Side-chain choices in a minibinder against a DUF4176 protein

The target is a DUF4176 domain-containing protein from Eubacteriales.

Target sequence: MYKDLLPIGSIVRLKEGTKKLMITGRIICRAGSDEIFDYVGCTYPEGLTDAKNMLFFNRDAIEEKFFIGFQDKEEIDFREQVLANLGELEVVDGKIVQKEN

Starting minibinder, the first template: GSLSSDDYITLRDILRNNGLEEELDRRPESTPRDVGRVAAENYAFMKEAGAENVPKSPEEGFERYLRQNDPEYLKDPVLKAIALEAFRAYLAEQ

Modelled complex:
């Protein structure tokens, strides 16, 4: 269920980390992997200075939330009408598909 | 490594594979009542999340939302009143 994902631009810290991260994307998978991540982020405040600073993590890795990102009608509509309706996802033959429920 | 779309399966890819790519072009209409409702939803979401930037009161949340997203409402008492009524109505339902 993705209805409760934090907005992009949210700033968090992970349980095993000391740096703040800014969420830059939601729902992502590395090619060839079967693990779908809730979030991708970059270190704060420097941002995406190169690909080596990208971090992939799930909601259960978050220890502290410093800032909830920008939420207007477009963001809320997207989360409630698009993300919420994806249901559970899985990787099948290199493609991400909705699980049958 | 380098950032490359070939290295990742993104939300756009997932939406495309499921026939939902056009959802990325959604632009909901925004009436004054919609502005009030969205401001209330924003406040409620932030309060539940518990982050450091949560407004200290519903009133602060409403004013902050307008200042950031619909500043013309701060200059138009009629629009502001309509939005505020919707804001309060949404929160009362929670």
């Amino acid at each position: 269920m993705y209805k409760d994902l934090l907005p992009i631009g949210s700033i968090v810290r992970l349980k095993e980390g000391t740096k703040k991260l800014m969420i830059t994307g939601r729902i992502i998978c590395r090619a060839g992997s079967d693990e779908i991540f809730d979030y991708v982020g970059c270190t704060y405040p420097e941002g995406l200075t190169d690909a080596k600073n990208m971090l992939f993590f799930n909601r259960d890795a978050i220890e502290e939330k410093f800032f909830i990102g920008f939420q207007d009608k477009e963001e809320i509509d997207f989360r409630e009408q698009v993300l919420a309706n994806l249901g559970e996802l899985e990787v099948v033959d290199g493609k991400i598909v909705q699980k049958e429920n | 490594g380098s950032l490359s779309s070939d290295d990742y399966i993104t939300l756009r890819d997932i939406l495309r594979n499921n026939g939902l790519e056009e959802e990325l072009d959604r632009r909901p209409e925004s009436t004054p009542r919609d502005v009030g409702r969205v401001a209330a939803e924003n406040y409620a979401f932030m309060k539940e999340a518990g982050a450091e930037n949560v407004p200290k009161s519903p009133e602060e949340g409403f004013e902050r939302y307008l200042r950031q997203n619909d500043p013309e409402y701060l200059k138009d008492p009629v629009l502001k009143a309509i939005a505020l009524e919707a804001f309060r109505a949404y929160l009362a339902e929670q």

All structures and binding effects here are computational predictions, not experimental measurements.

Problem: What does p.Leu20Met do in the binder's second helix?

Solution: It is predicted to be neutral, so the template stays. Leu20 only grazes target Leu86, whereas the longer methionine rests against target Asn85 and Leu86. Binder Leu15 also reaches that leucine, but the added contact brings no evident benefit.

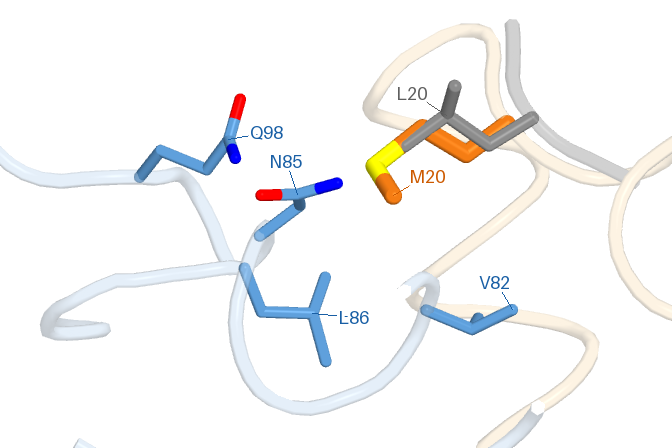
p.Leu20Met near target Asn85 and Leu86, with the old side chain gray, the new one orange and target residues blue. The close-ups each come from a single predicted structure, whose polar contacts are dashed; the discussion ignores those that don't recur across predictions.

Problem: How does p.Tyr8Asp/p.Tyr65Phe, in the binder's strand and fourth helix, compare?

Solution: It comes out behind in the prediction. Tyr8 lies against target Ile28, Arg30 and Phe56. Aspartate forms a salt bridge with Arg30 but abandons Phe56, and binder Asp7 loses its backbone hydrogen bond to target Ala31. Phe65 gives up the tyrosine's contact with target Asp72. The salt bridge apparently cannot offset the combined losses.

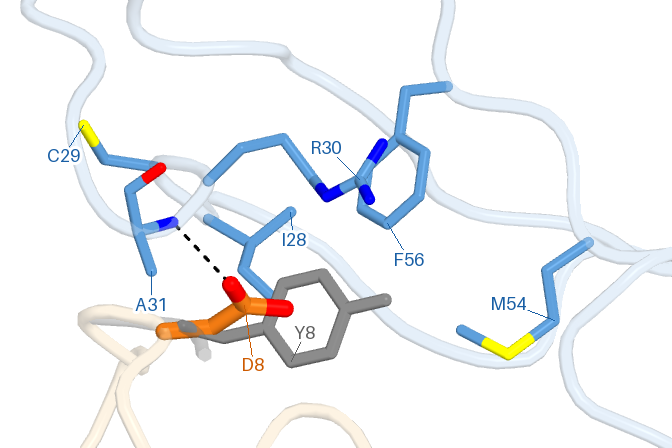
p.Tyr8Asp beside target Ile28, Arg30, Ala31 and Phe56.

Problem: What follows from p.Asn53Val, in the loop after the binder's third helix?

Solution: This mutation is predicted to be strongly deleterious. Asn53 touches target Phe67 and hydrogen-bonds to the backbone of target Ile68. Valine's side chain cannot make that bond, which may be why the variant has no reliable modelled placement.

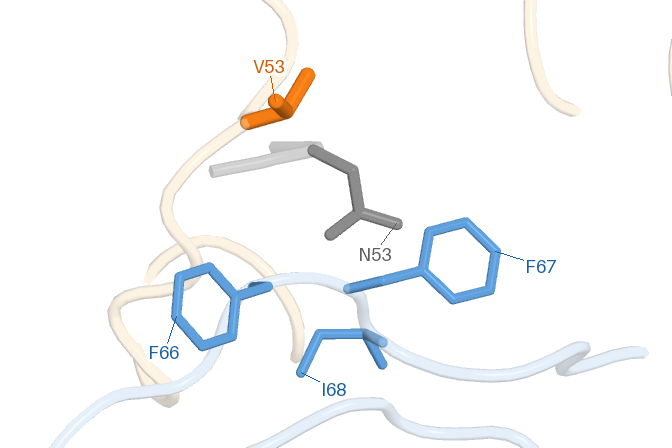
p.Asn53Val near target Phe66, Phe67 and Ile68.

Problem: What about p.Phe45Gln/p.Asn53Met, in the third helix and the following loop?

Solution: The pair is predicted to weaken binding greatly. Phe45 nestles among target Leu6, Pro7, Ile68, Gln71 and Arg79, a partly nonpolar patch that glutamine probably fills poorly. Methionine also removes the Asn53 amide. With the variant's position uncertain, the two effects cannot be separated.

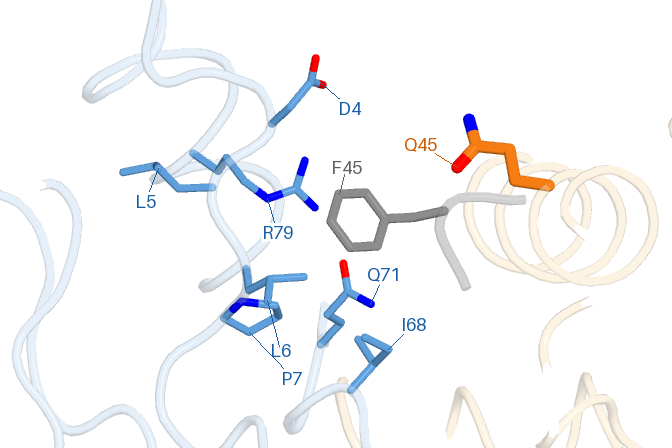
p.Phe45Gln, laid onto the template's pose, among target Leu6, Pro7, Ile68, Gln71 and Arg79.

Problem: How do two binder loops respond to p.Arg27Asn/p.Ala51Asn?

Solution: The variant falls behind in the prediction, and its docking is doubtful. Arg27 forms a salt bridge with target Glu74 that uncharged asparagine cannot reproduce. Ala51 sits against target Lys65, Phe67 and Ile68, where a larger polar group may fit badly.

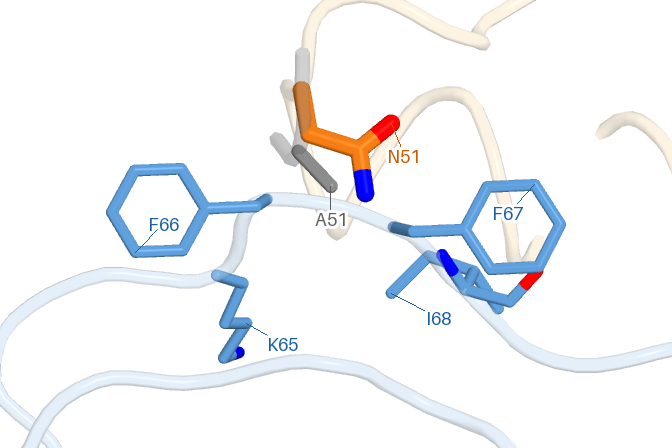
p.Ala51Asn beside target Lys65, Phe67 and Ile68.

Problem: What happens with p.Leu3Phe/p.Leu11Trp, in the binder's opening loop and first helix?

Solution: These mutations are predicted to weaken binding. Leu11 contacts target Ile27, Phe78 and Leu83, and its backbone hydrogen-bonds to Ile27. Tryptophan keeps only Phe78, suggesting that it is too bulky to settle there. Phe3 retains target Met54 but loses target Ala51, so it may share the cost.

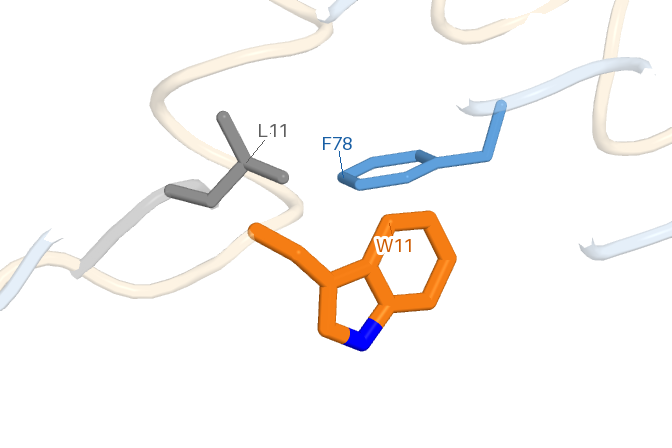
p.Leu11Trp beside target Phe78, with the old binder laid onto the new pose.

Problem: What is the effect of p.Asn17Tyr, in the first helix?

Solution: The prediction is essentially unchanged, and the template stands. Asn17 just brushes target Lys95 and Ile96, while the tyrosine ring lies against both. Binder Tyr65 also gains a hydrogen bond to the backbone of target Lys73. The contacts do not explain why these additions make no difference.

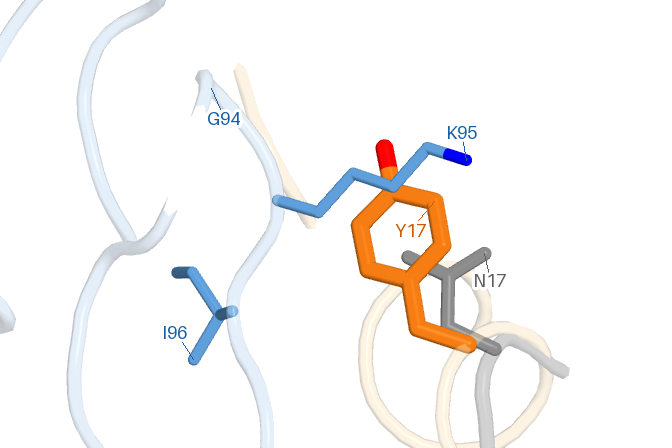
p.Asn17Tyr near target Gly94, Lys95 and Ile96.

Problem: How does p.Ser2Gly/p.Tyr8Asn, in the opening loop and strand, fare?

Solution: It is predicted to be deleterious, with no trustworthy arrangement on the target. Ser2 scarcely meets target Ala51, so the likelier cause is losing the ring that covers target Ile28, Arg30 and Phe56. Neither variant at position 8 isolates that effect, however.

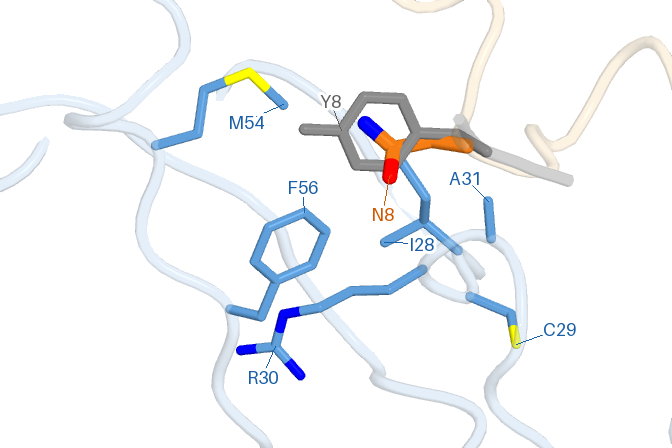
p.Tyr8Asn beside target Ile28, Arg30 and Phe56.

Problem: What does p.Asn69Met do in the fourth helix?

Solution: It comes out behind in the prediction. Methionine keeps asparagine's contact with target Phe70 and adds target Asp72. Elsewhere, some contacts form, but binder Arg26 loses its salt bridge to target Asp77 and binder Ile14 leaves target Leu89. A local gain may therefore be paid for by a shift across the interface.

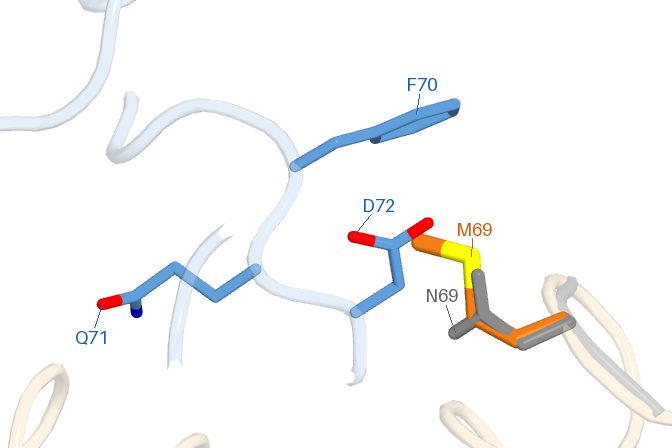
p.Asn69Met near target Phe70, Gln71 and Asp72.

Problem: What comes of p.Ala51Tyr/p.Asn53Trp, both in the loop after the third helix?

Solution: Binding is predicted to weaken sharply, and the complex cannot be modelled with confidence. The original small residues lie close against target Phe67 and Ile68. Two large rings could crowd this strand edge and displace the hydrogen bond to its backbone.

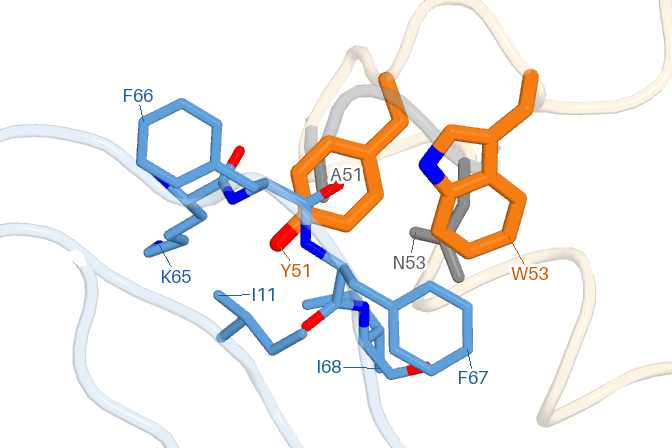
p.Ala51Tyr/p.Asn53Trp, laid onto the template's pose, near target Lys65, Phe66, Phe67 and Ile68.

Problem: How much does p.Tyr65Met, in the fourth helix, matter?

Solution: It is predicted to be neutral and is not retained. Tyrosine leans on target Asp72, whereas methionine only skims target Gln71 and Asp72. The ring seems dispensable here, which hints that position 8 was the costlier change in p.Tyr8Asp/p.Tyr65Phe.

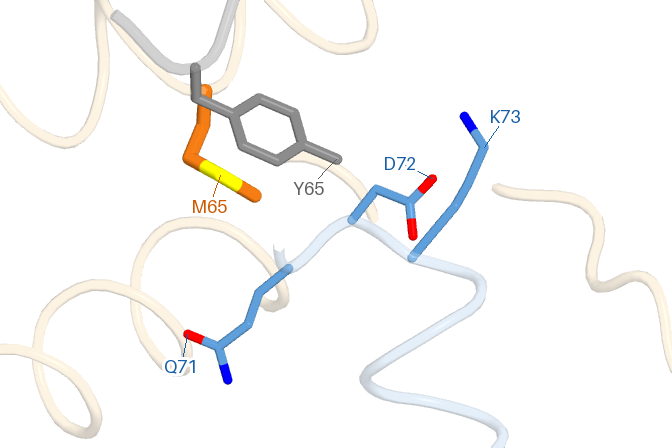
p.Tyr65Met near target Gln71, Asp72 and Lys73.

Problem: Where does p.Leu11Arg/p.Glu52Gln, in the first helix and the loop after the third, leave the design?

Solution: It lands far behind in the prediction, without a dependable binding geometry. Glu52 touches target Phe66 and lies near target Glu64, so glutamine could ease a charge repulsion. Arginine, however, brings a charge to the nonpolar site formed by target Ile27, Phe78 and Leu83, plausibly the larger effect.

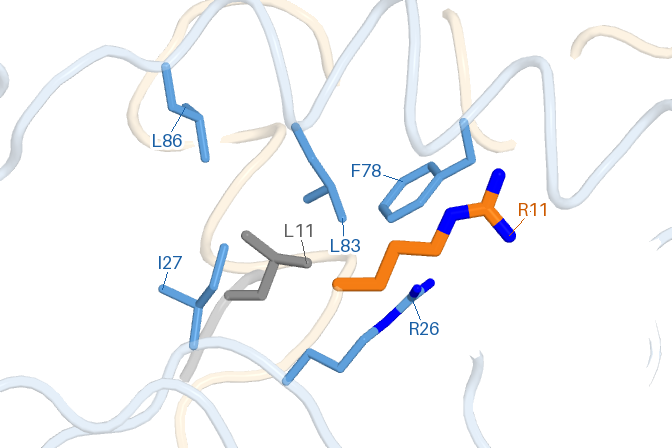
p.Leu11Arg, laid onto the template's pose, among target Ile27, Phe78 and Leu83.

Problem: What does the loop pair p.Glu29Gln/p.Asn53Ile do?

Solution: It is predicted to be severely deleterious, and its placement is unresolved. Glu29 has only a glancing contact with target Lys73. Isoleucine, like valine, cannot hydrogen-bond through its side chain to target Ile68, so position 53 is the stronger suspect.

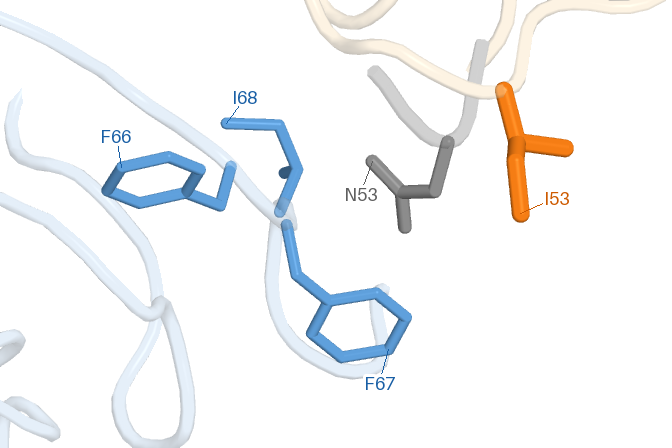
p.Asn53Ile near target Phe66, Phe67 and Ile68.

Problem: How does p.Leu3Ile/p.Asn42Ala, in the opening loop and third helix, compare?

Solution: It is predicted to strengthen binding and becomes the template. Ala42 keeps asparagine's contact with target Gln71 and adds a backbone hydrogen bond to it, perhaps because a smaller side chain permits a closer approach. Ile3 trades target Met54 for target Leu48, and binder Ile14 reaches target Leu86, although the salt bridge to target Asp77 is lost. Neither mutation can be credited alone.

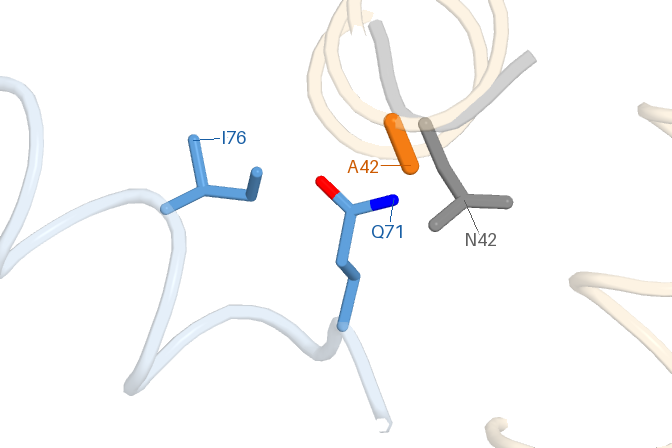
p.Asn42Ala beside target Gln71 and Ile76.

Problem: What does p.Leu11Val/p.Arg37Ala, in the first and third helices, do to this template?

Solution: A large weakening of binding is predicted, with no convincing docked structure. Leu11 now rests on target Ile27, which the shorter valine may struggle to reach. Alanine removes Arg37's unfavorable proximity to target Lys73, but also its salt bridge with target Glu80. Either mutation could be responsible.

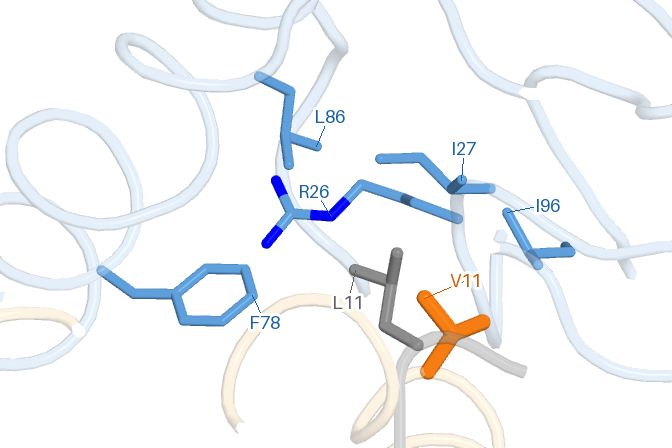
p.Leu11Val near target Ile27, Phe78 and Leu86.

Problem: What about p.Leu20Met/p.Asn53Gln, in the second helix and the loop after the third?

Solution: The variant comes out behind in the prediction. Glutamine preserves the contacts with target Phe67 and Ile68, including the hydrogen bond, and Met20 adds target Leu86 to its contact with target Val82. Binder Ile9 and Ile14 lose some packing. Since p.Leu20Met was neutral earlier, glutamine's extra length may be the cost, though the template has since changed.

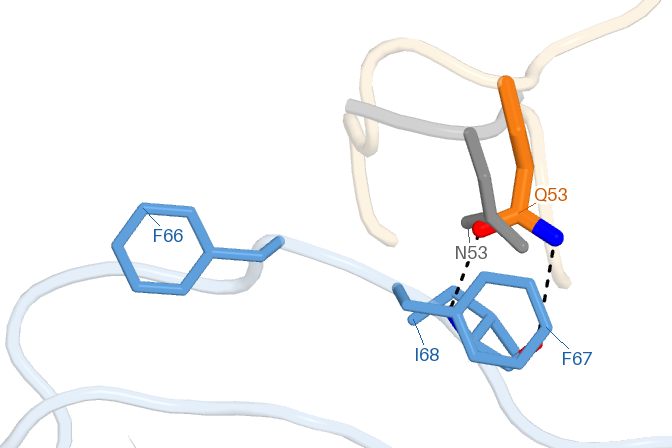
p.Asn53Gln near target Phe66, Phe67 and Ile68.

Problem: What follows from p.Ile3Pro/p.Val38Gln, in the opening loop and third helix?

Solution: The pair is predicted to be beneficial and is carried forward. Pro3 leaves target Leu48 and Ala51, making no consistent contact. Gln38, like valine, meets target Lys73 and Ile76, and its polar tip may suit this charged neighborhood. Binder Arg26 regains its salt bridge to target Asp77, while the backbones of binder Leu11 and Pro28 hydrogen-bond to target Ile27 and Lys73, respectively. The benefit may reflect better overall seating.

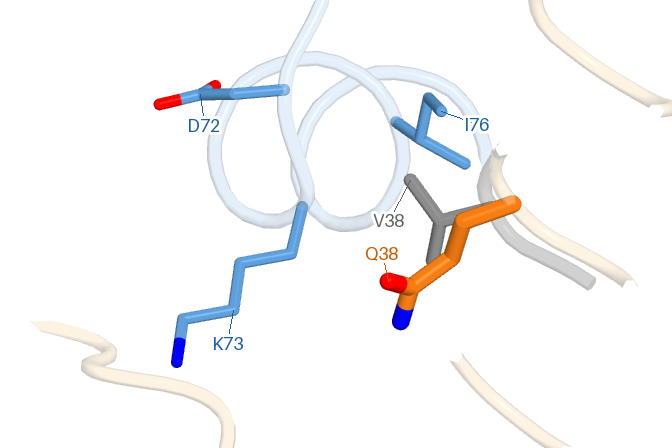
p.Val38Gln beside target Asp72, Lys73 and Ile76.

Problem: How does p.Leu24Asn/p.Ala42Gln, in the second and third helices, fare?

Solution: It trails far behind in the prediction, and its position on the target is uncertain. Asparagine replaces a nonpolar partner of target Phe78. Glutamine adds bulk where the Ala42 backbone bonds to target Gln71. Both changes could plausibly disturb the fit.

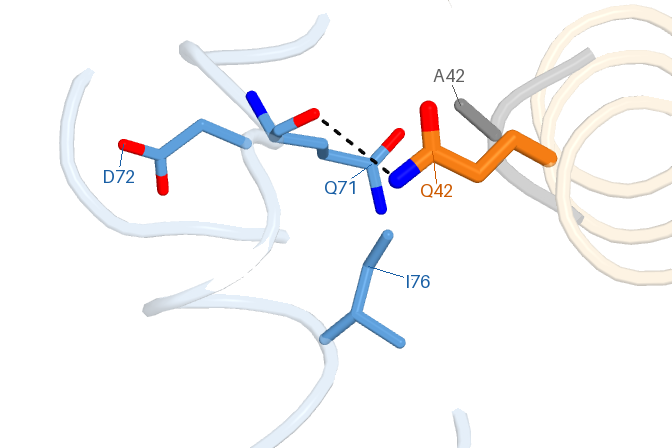
p.Ala42Gln near target Gln71, Asp72 and Ile76.

Problem: What does p.Met46Ala do in the third helix?

Solution: It is predicted to strengthen binding and joins the template. Alanine still touches target Ile68, as methionine did, while binder Phe45, Ala49 and Ala51 give up packing with target Pro7, Ile68 and Lys65, respectively. These losses do not explain the gain, though a small side chain may let the helix settle more comfortably.

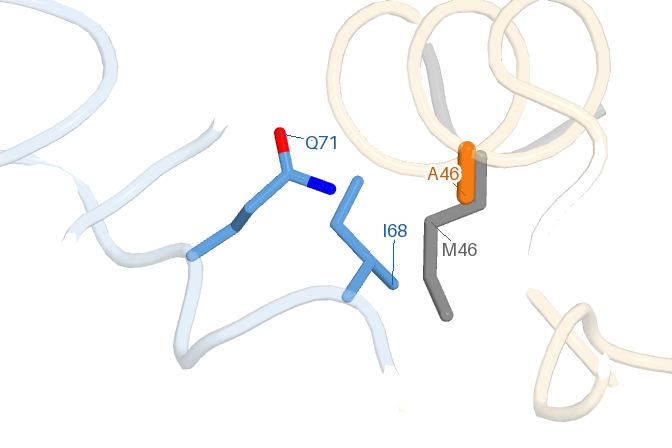
p.Met46Ala beside target Ile68 and Gln71.

The best design overall carries p.Leu3Pro/p.Val38Gln/p.Asn42Ala/p.Met46Ala. It comes out far ahead of the starting binder in the prediction, with a confidently modelled interface.

Final sequence: GSPSSDDYITLRDILRNNGLEEELDRRPESTPRDVGRQAAEAYAFAKEAGAENVPKSPEEGFERYLRQNDPEYLKDPVLKAIALEAFRAYLAEQ

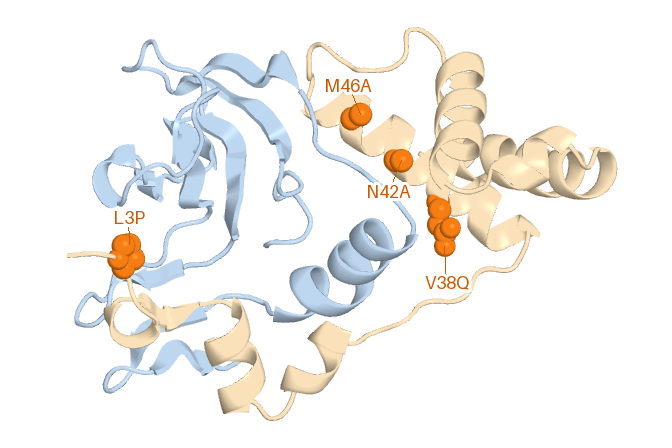
The final complex, with the target pale blue, the binder pale orange and side chains that differ from the start as orange spheres.

What does this target want from a binder? The predictions favor backbone pairing of binder Asp7, Ile9 and Leu11 with target Ala31, Cys29 and Ile27, supported by nonpolar side chains of suitable size. These include aromatic Tyr8 over target Ile28 and Phe56, Leu11 and Leu24 against target Phe78, and Phe45 against target Leu6 and Ile68. Most of these preferences are inferred from paired mutations.

Around target Ile68 and Gln71, the predictions favor compact binder residues: alanine at 42, 46 and 51, and especially asparagine at 53, whose short amide bonds to the target backbone. In the final model, binder Arg26 and Arg37 pair with target Asp77 and Glu80, and Gln38 lies against target Lys73 and Ile76.

The predictions argue against hydrophobic replacements at binder position 53, small polar residues at 8, and charge or a change of size at 11. Enlarging peripheral binder residues such as 17, 20 and 69 adds contacts without any predicted benefit.